# Design review: a minibinder for a bacterial YCII-related domain

The starting design is a helical minibinder of 92 residues, set against a bacterial YCII-related domain-containing protein.

Target sequence: MPEYAIVYHNAKMPDTPEEGAAHRQNWQEWIDGLGDAIVNPGTPFGPSKIVSSDGVSDATPNGLKGFAIVKAADFEEAIEIAKGDPYLRFGAVEVAELMKMG

Starting design: SKERKKLIKKLVKDFEGFIDYVAFVKGAFSDEELLEWFENYYSKVLEGVEEKEKLVKEFSKVFEKVLESEEIEEKAEEFVKEFEKVAERILN

Predicted complex (target, then binder):
Amino acid sequence: MPEYAIVYHNAKMPDTPEEGAAHRQNWQEWIDGLGDAIVNPGTPFGPSKIVSSDGVSDATPNGLKGFAIVKAADFEEAIEIAKGDPYLRFGAVEVAELMKMG
Amino acid sequence: SKERKKLIKKLVKDFEGFIDYVAFVKGAFSDEELLEWFENYYSKVLEGVEEKEKLVKEFSKVFEKVLESEEIEEKAEEFVKEFEKVAERILN
């Protein structure tokens, strides 16, 4: 079954600590509801850097905050999974298929 | 007083929320970002309270201990008790 990365971009802070605490519960419920579709629930990233032949710079404008890996029958199903991600209240996510490399 | 006890309960409940969020997002935000978020919130909530500046300063010291901890969830009750003692000491 195809695998898809959900890549987390910059997010705003919750408006209140109560909203922040609720996010943790919402995340757990979303993970539980996906069940076997979760390949890797991911982890937050610390600060990131861009490394190129020209040097090293800070990551902007989208940011790079974390990831998850899910399996889905196709890209449209992966998008529907991502639409349910509670992160969307705070920021955007980017969805891409993990292609097999030779 | 009744008003002071009600305020302390709200401040403590809010602090529990900050701990939960920090434990959940651990590492995704810098300590500086989390501390600014914390201080901005309590400055707003305590607007009009005579002891505001002292409270925010002392609450921030407790929150900094939370941010520095490698055992946030394990020590959550300890942090909450420390926060409550600070609030009671200043607001009595």

The binder's first two helices meet a target loop and the helix that follows it. From helix 1, D14 and F18 rest on target P17, D20 on target A21, Y21 on target P14 and G20, and F24 on target H23, R24 and W27. In the binder's connecting loop, A28 reaches target P44 and K65, and F29 meets target M13. From helix 2, L34, W37 and Y41 cover target M13, P14, T16 and P17. Binder E73, in helix 4, forms a salt bridge with target R24.

All structures and binding outcomes here are computed, not measured.

## Trial 1: F24N

With F24N applied, binding is predicted to be weaker than in the starting design. The phenylalanine in helix 1 lies against target H23, R24 and W27, whereas the asparagine variant cannot be placed reliably on the target. A small polar amide is probably a poor replacement for a broad nonpolar ring.

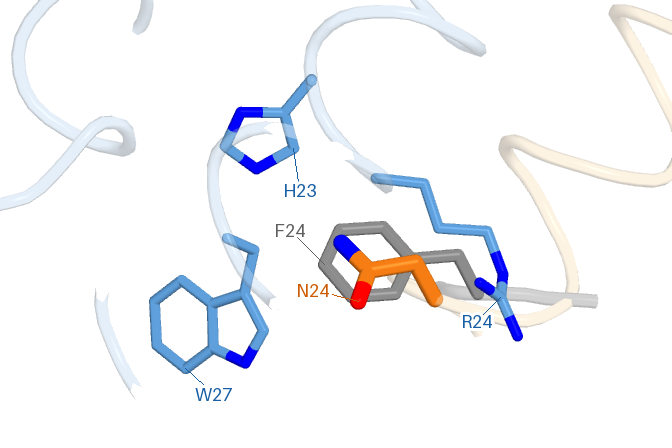
F24N beside target H23, R24 and W27, with the old side chain in gray, the new one in orange and target residues in blue. These views use one predicted model apiece and draw its polar contacts as dashes; some don't hold up in repeat predictions, and the text doesn't count them.

## Trial 2: D20W

The predicted outcome for D20W, compared with the starting design, is a wash. In helix 1, the aspartate rests on target A21. The tryptophan leans on target R24 instead and hydrogen-bonds to it through the binder's backbone. One contact seems simply to replace another, and the aspartate stays.

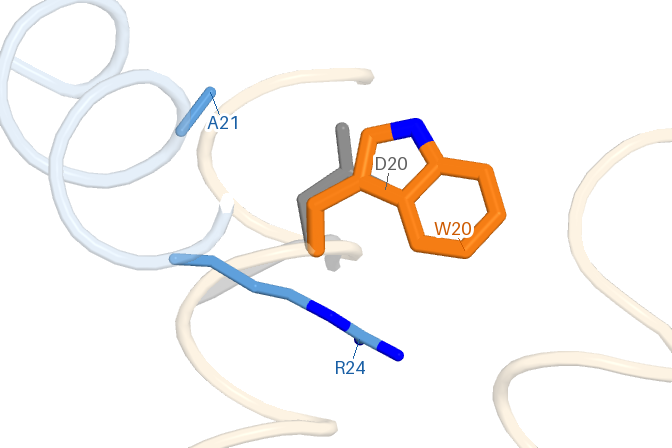
D20W with target A21 and R24.

## Trial 3: W37L

According to the prediction, the W37L variant binds far worse than the starting design. This helix 2 tryptophan covers target M13 and P14 and hydrogen-bonds to the P14 backbone. With leucine, the model finds no dependable binding arrangement. Leucine is hydrophobic too, but it lacks both the wide ring and its NH donor, and either loss could matter.

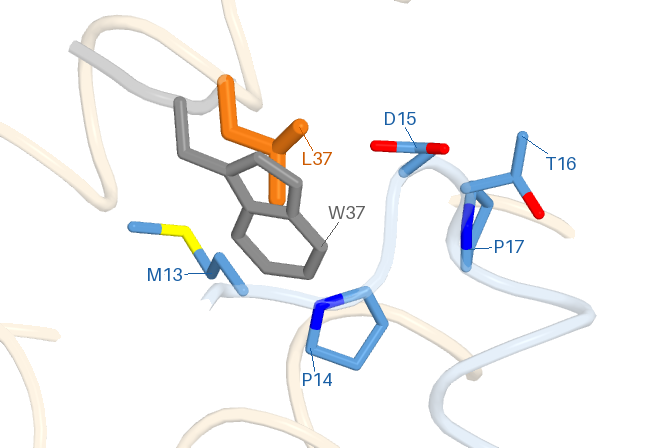
W37L alongside the target stretch from M13 to P17.

## Trial 4: E33L

In silico, the E33L variant's affinity is on par with the starting design. Glutamate and leucine alike only graze target M13 from helix 2. Nearby, binder Y21 picks up contact with M13 as binder L34 loses it. Position 33 appears too peripheral for a nonpolar side chain to help, and the substitution is set aside.

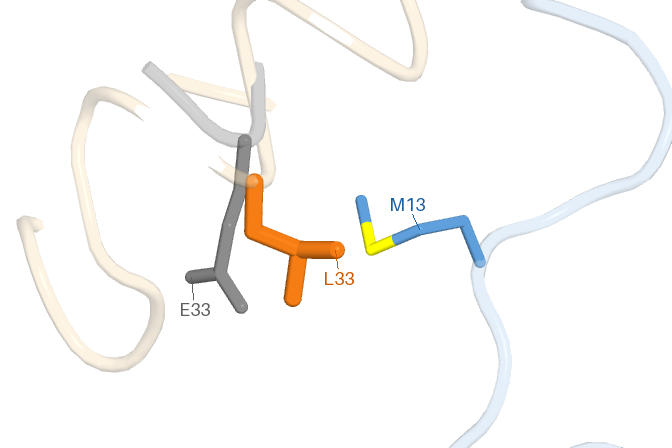
E33L near target M13.

## Trial 5: Y21R

Y21R is examined next, and predicted binding is greatly diminished by it. The helix 1 tyrosine lies over target P14 and G20, while the arginine variant has no well-defined placement. Proline and glycine offer a surface that suits a flat ring, and probably give a flexible, charged side chain little to hold.

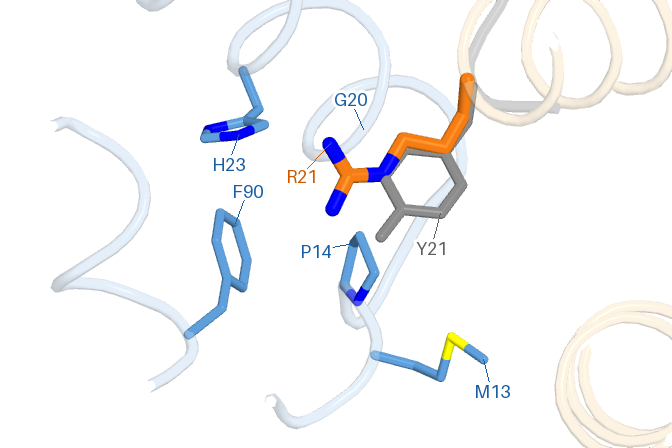
Y21R among target M13, P14, G20, H23 and F90.

## Trial 6: F24Y

With F24Y applied, binding is expected to fall below that of the starting design. Tyrosine keeps the ring that meets target H23, R24 and W27, yet the modeled complex becomes uncertain. The added hydroxyl may lack room or a partner, though no reliable contacts are available to confirm this.

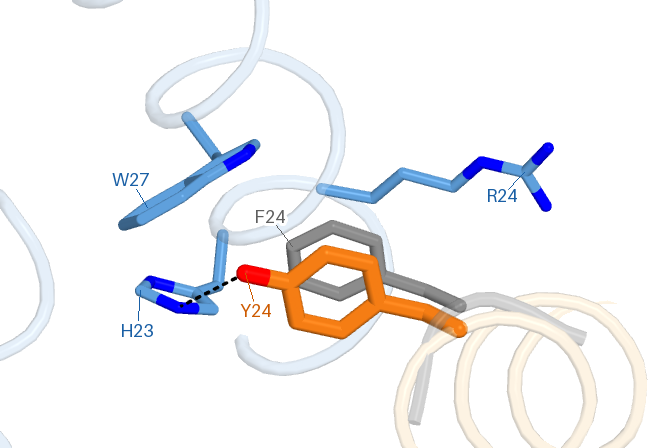
F24Y with target H23, R24 and W27.

## Trial 7: G17Y

For G17Y, the predicted outcome against the starting design is a gain. The helix 1 glycine only skims target P17 and A21. Tyrosine settles against both and against target E18, and binder W37 now reaches target P17 as well. A side chain here plausibly fills vacant space, and replacing glycine generally steadies a helix. G17Y is carried forward into the best design so far.

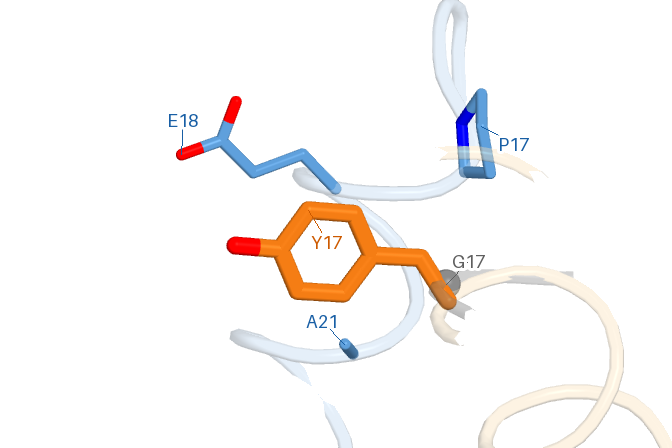
G17Y facing target P17, E18 and A21.

## Trial 8: K26M

The model predicts that the K26M variant binds about as well as the best design so far. This loop lysine just brushes target P44, and methionine makes no lasting contact with the target. Neither seems to contribute much, and the lysine remains.

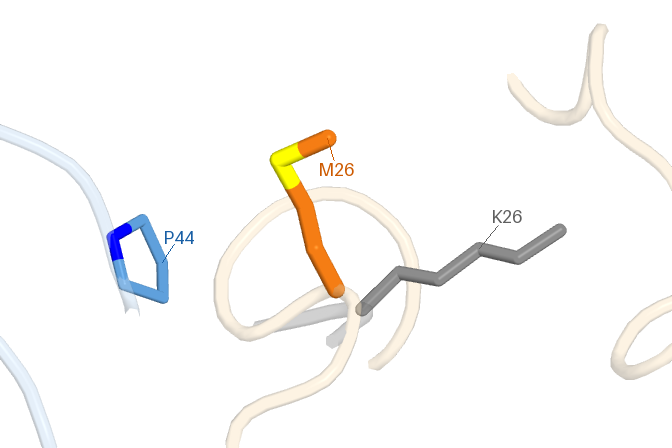
K26M near target P44.

## Trial 9: L34M

The L34M variant's computed affinity is level with the best design so far. Both residues rest on target M13 from helix 2, suggesting that either medium-sized hydrophobic side chain can serve. The leucine is retained.

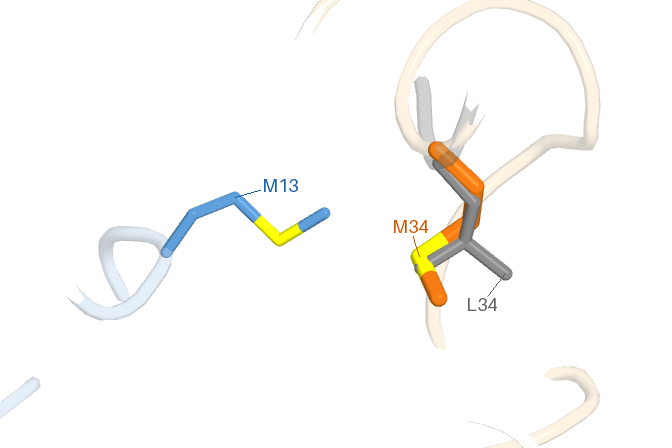
L34M beside target M13.

## Trial 10: Y21R

Here Y21R is tried in the design carrying G17Y, and predicted binding drops sharply. The ring over target P14 and G20 is removed, and again the binder cannot be positioned with confidence. The added packing from binder Y17 apparently does not compensate.

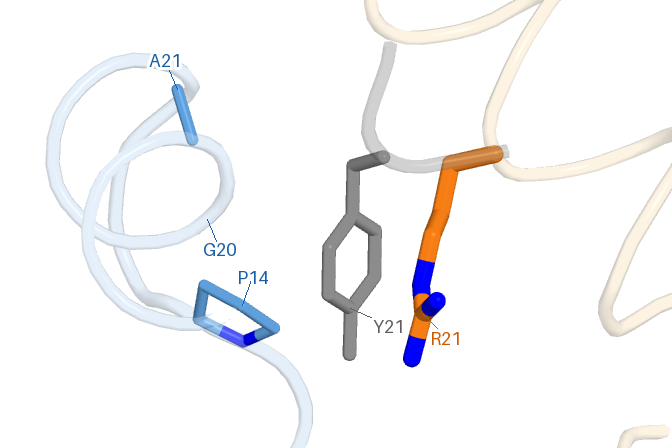
Y21R with target P14, G20 and A21.

## Trial 11: A28M

With A28M applied, binding is predicted to be enhanced over the best design so far. The loop alanine hydrogen-bonds through its backbone to target K65. Methionine preserves that bond and extends onto target P44, K65 and Y87. Its long, flexible, nonpolar side chain likely suits the two rings and the hydrocarbon part of the lysine. A28M is kept alongside G17Y.

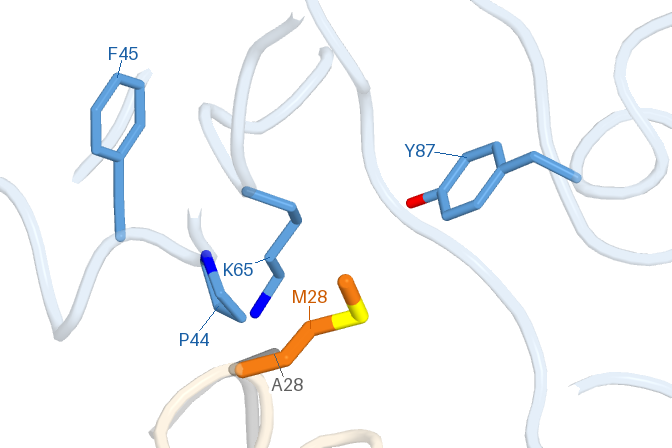
A28M among target P44, F45, K65 and Y87.

## Trial 12: D20T

Measured against the best design so far, the computed outcome for D20T is a gain. In this background, the aspartate touches target A21 and makes both a salt bridge and a backbone hydrogen bond with target R24. Threonine keeps the A21 contact and the hydrogen bond but gives up the salt bridge.

The contacts do not explain the improvement. A compact, neutral residue may cost less to shield from water, while binder E73 still supplies a charge partner for the arginine. D20T joins G17Y and A28M.

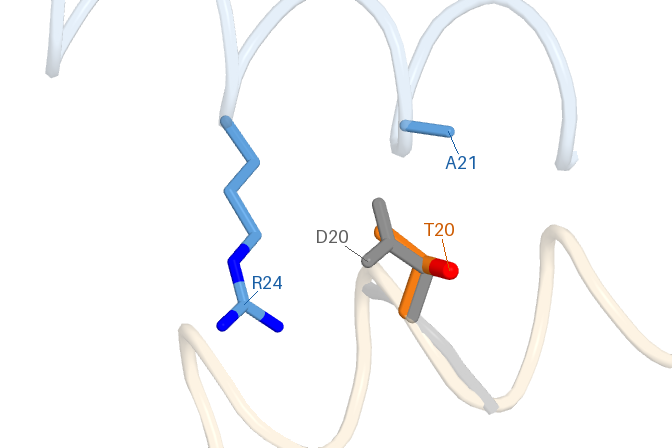
D20T with target A21 and R24.

## Trial 13: F24Q

According to the prediction, the F24Q variant binds far worse than the best design so far. Glutamine still touches target R24 and hydrogen-bonds to the target backbone at A21 and R24, but it leaves target H23 and W27. Binder T20 also loses its hydrogen bond to target R24, and binder M28 comes off target K65 and Y87. The new polar contacts seem a poor exchange for the ring's packing.

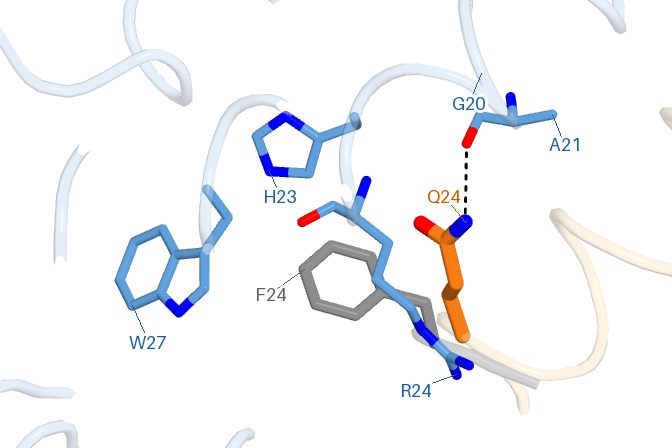
F24Q among target G20, A21, H23, R24 and W27.

## Trial 14: F24L

In silico, the F24L variant's affinity declines relative to the best design so far. Leucine holds on to target R24 and W27 but loses H23, while binder T20 gains packing on target R24. Nonpolar character alone appears insufficient, since the smaller, branched side chain does not span the patch as phenylalanine does.

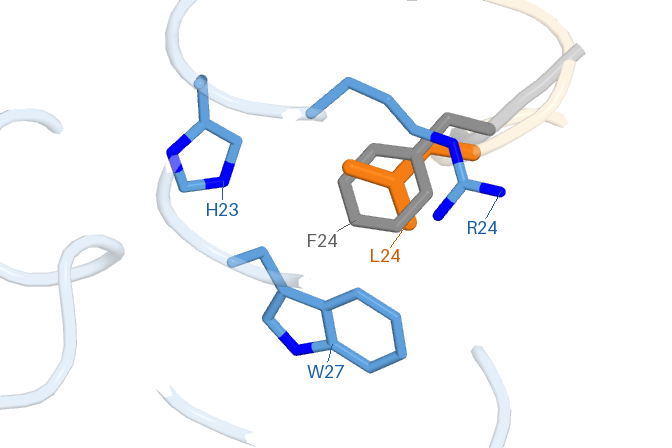
F24L against target H23, R24 and W27.

## Trial 15: F24R

With F24R under examination, predicted binding is much diminished. Like leucine, arginine contacts target R24 and W27 and misses H23, so contacts alone do not account for the larger loss. Placing a positive charge beside the target's own arginine is a likely extra cost.

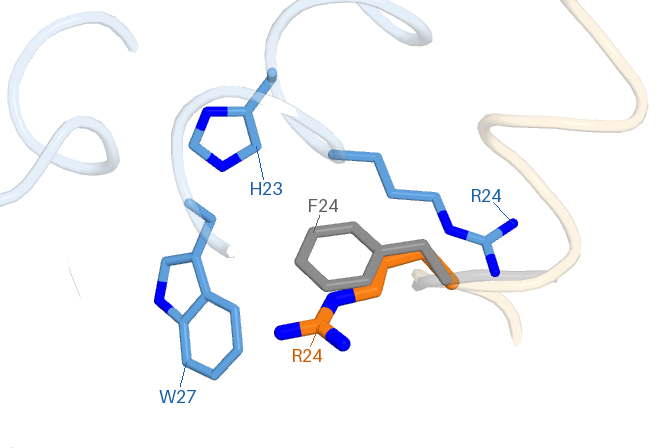
F24R against target H23, R24 and W27.

## Trial 16: G27V

With G27V applied, modeled binding is reduced from the best design so far. The loop glycine lies lightly against target F45 and G46. Valine presses on target P44, but neighboring binder M28 loses its packing on target K65. Glycine permits backbone angles that valine resists, so the substitution may distort the loop that positions the methionine.

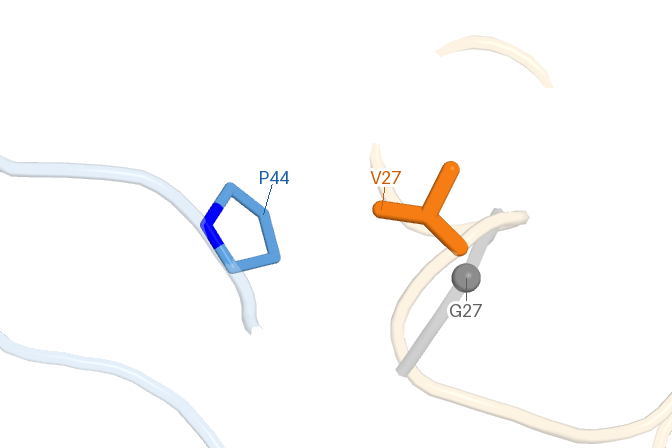
G27V beside target P44.

## Trial 17: Y17N

The predicted outcome for Y17N, against the best design so far, is a wash. Asparagine meets the same target residues as tyrosine: P17, E18 and A21. Binder T20 exchanges its hydrogen bond to target R24 for packing, W37 loses target P17, and E73 loses its salt bridge.

The earlier gain over glycine therefore probably reflects having a side chain here more than having an aromatic one. The tyrosine stays.

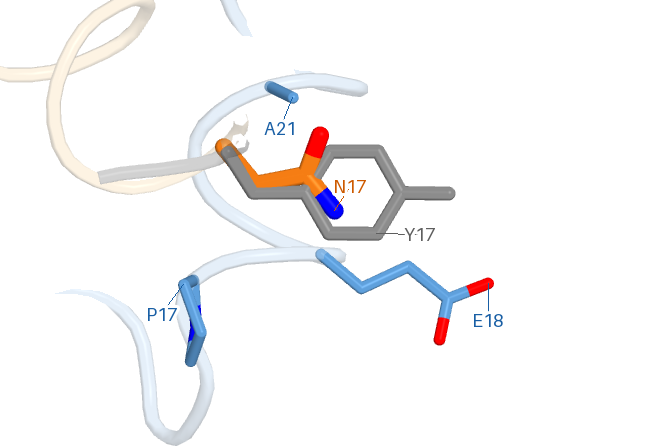
Y17N facing target P17, E18 and A21.

## Trial 18: M28Q

The M28Q variant is predicted to bind worse than the best design so far. Methionine lies on target K65 and Y87, with a backbone hydrogen bond to K65. Glutamine loses these interactions and only grazes target P44, F45 and K65. The two side chains are similar in length, which suggests that nonpolar character matters as well as reach.

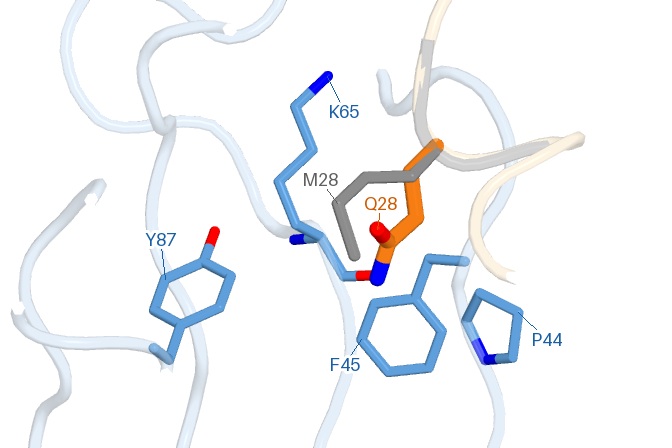
M28Q among target P44, F45, K65 and Y87.

## Trial 19: Y21S

In silico, the Y21S variant's affinity falls far below the best design so far. Serine still touches target G20 and hydrogen-bonds to the target backbone at P17 and A21, but no longer covers target P14. Binder F29 gains contact with target K12, while T20 loses its hydrogen bond to target R24 and M28 its packing on target K65. As with arginine, the missing ring is the likely cause.

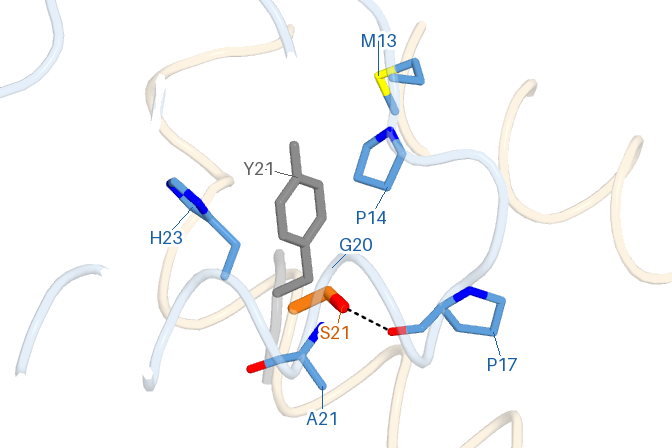
Y21S among target M13, P14, P17, G20, A21 and H23.

## The resulting design

The best design overall carries G17Y, D20T and A28M. It is predicted to bind far better than the start, and its interface is modeled with confidence.

Final sequence: SKERKKLIKKLVKDFEYFITYVAFVKGMFSDEELLEWFENYYSKVLEGVEEKEKLVKEFSKVFEKVLESEEIEEKAEEFVKEFEKVAERILN

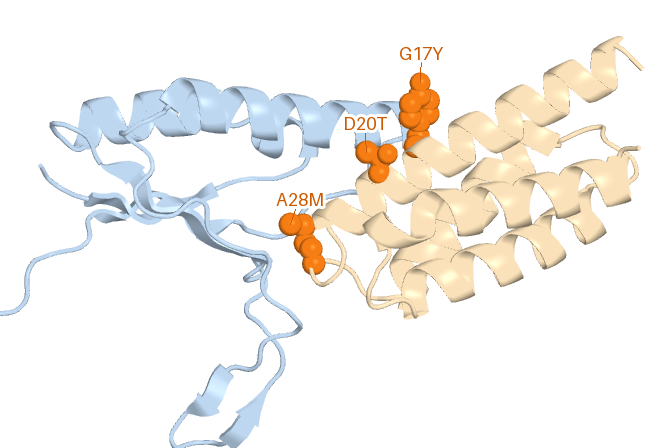
The whole final complex, with the target in pale blue, the binder in pale orange and the side chains that differ from the start as orange spheres.

## What this target wants from a binder

The predictions favor three aromatic anchors on the binder: Y21 over target P14 and G20, F24 across target H23, R24 and W27, and W37 along target M13, P14 and P17, with a hydrogen bond to the P14 backbone. Every replacement tried at these positions lowers predicted binding, even tyrosine for phenylalanine.

Around these anchors, the models favor a side chain over glycine at binder position 17, where tyrosine and asparagine do about equally well. They prefer threonine to aspartate at 20, and a long nonpolar methionine at 28 to reach target K65 and Y87. The substitutions at binder positions 26, 33 and 34 make little predicted difference. Binder D14, F18, F29, Y41 and E73 also contact the target, but their importance is untested.

The predictions argue against shrinking the aromatic anchors, replacing them with charged residues or trading their packing for hydrogen bonds. They also disfavor a polar amide at binder position 28 and valine in place of the loop glycine at 27.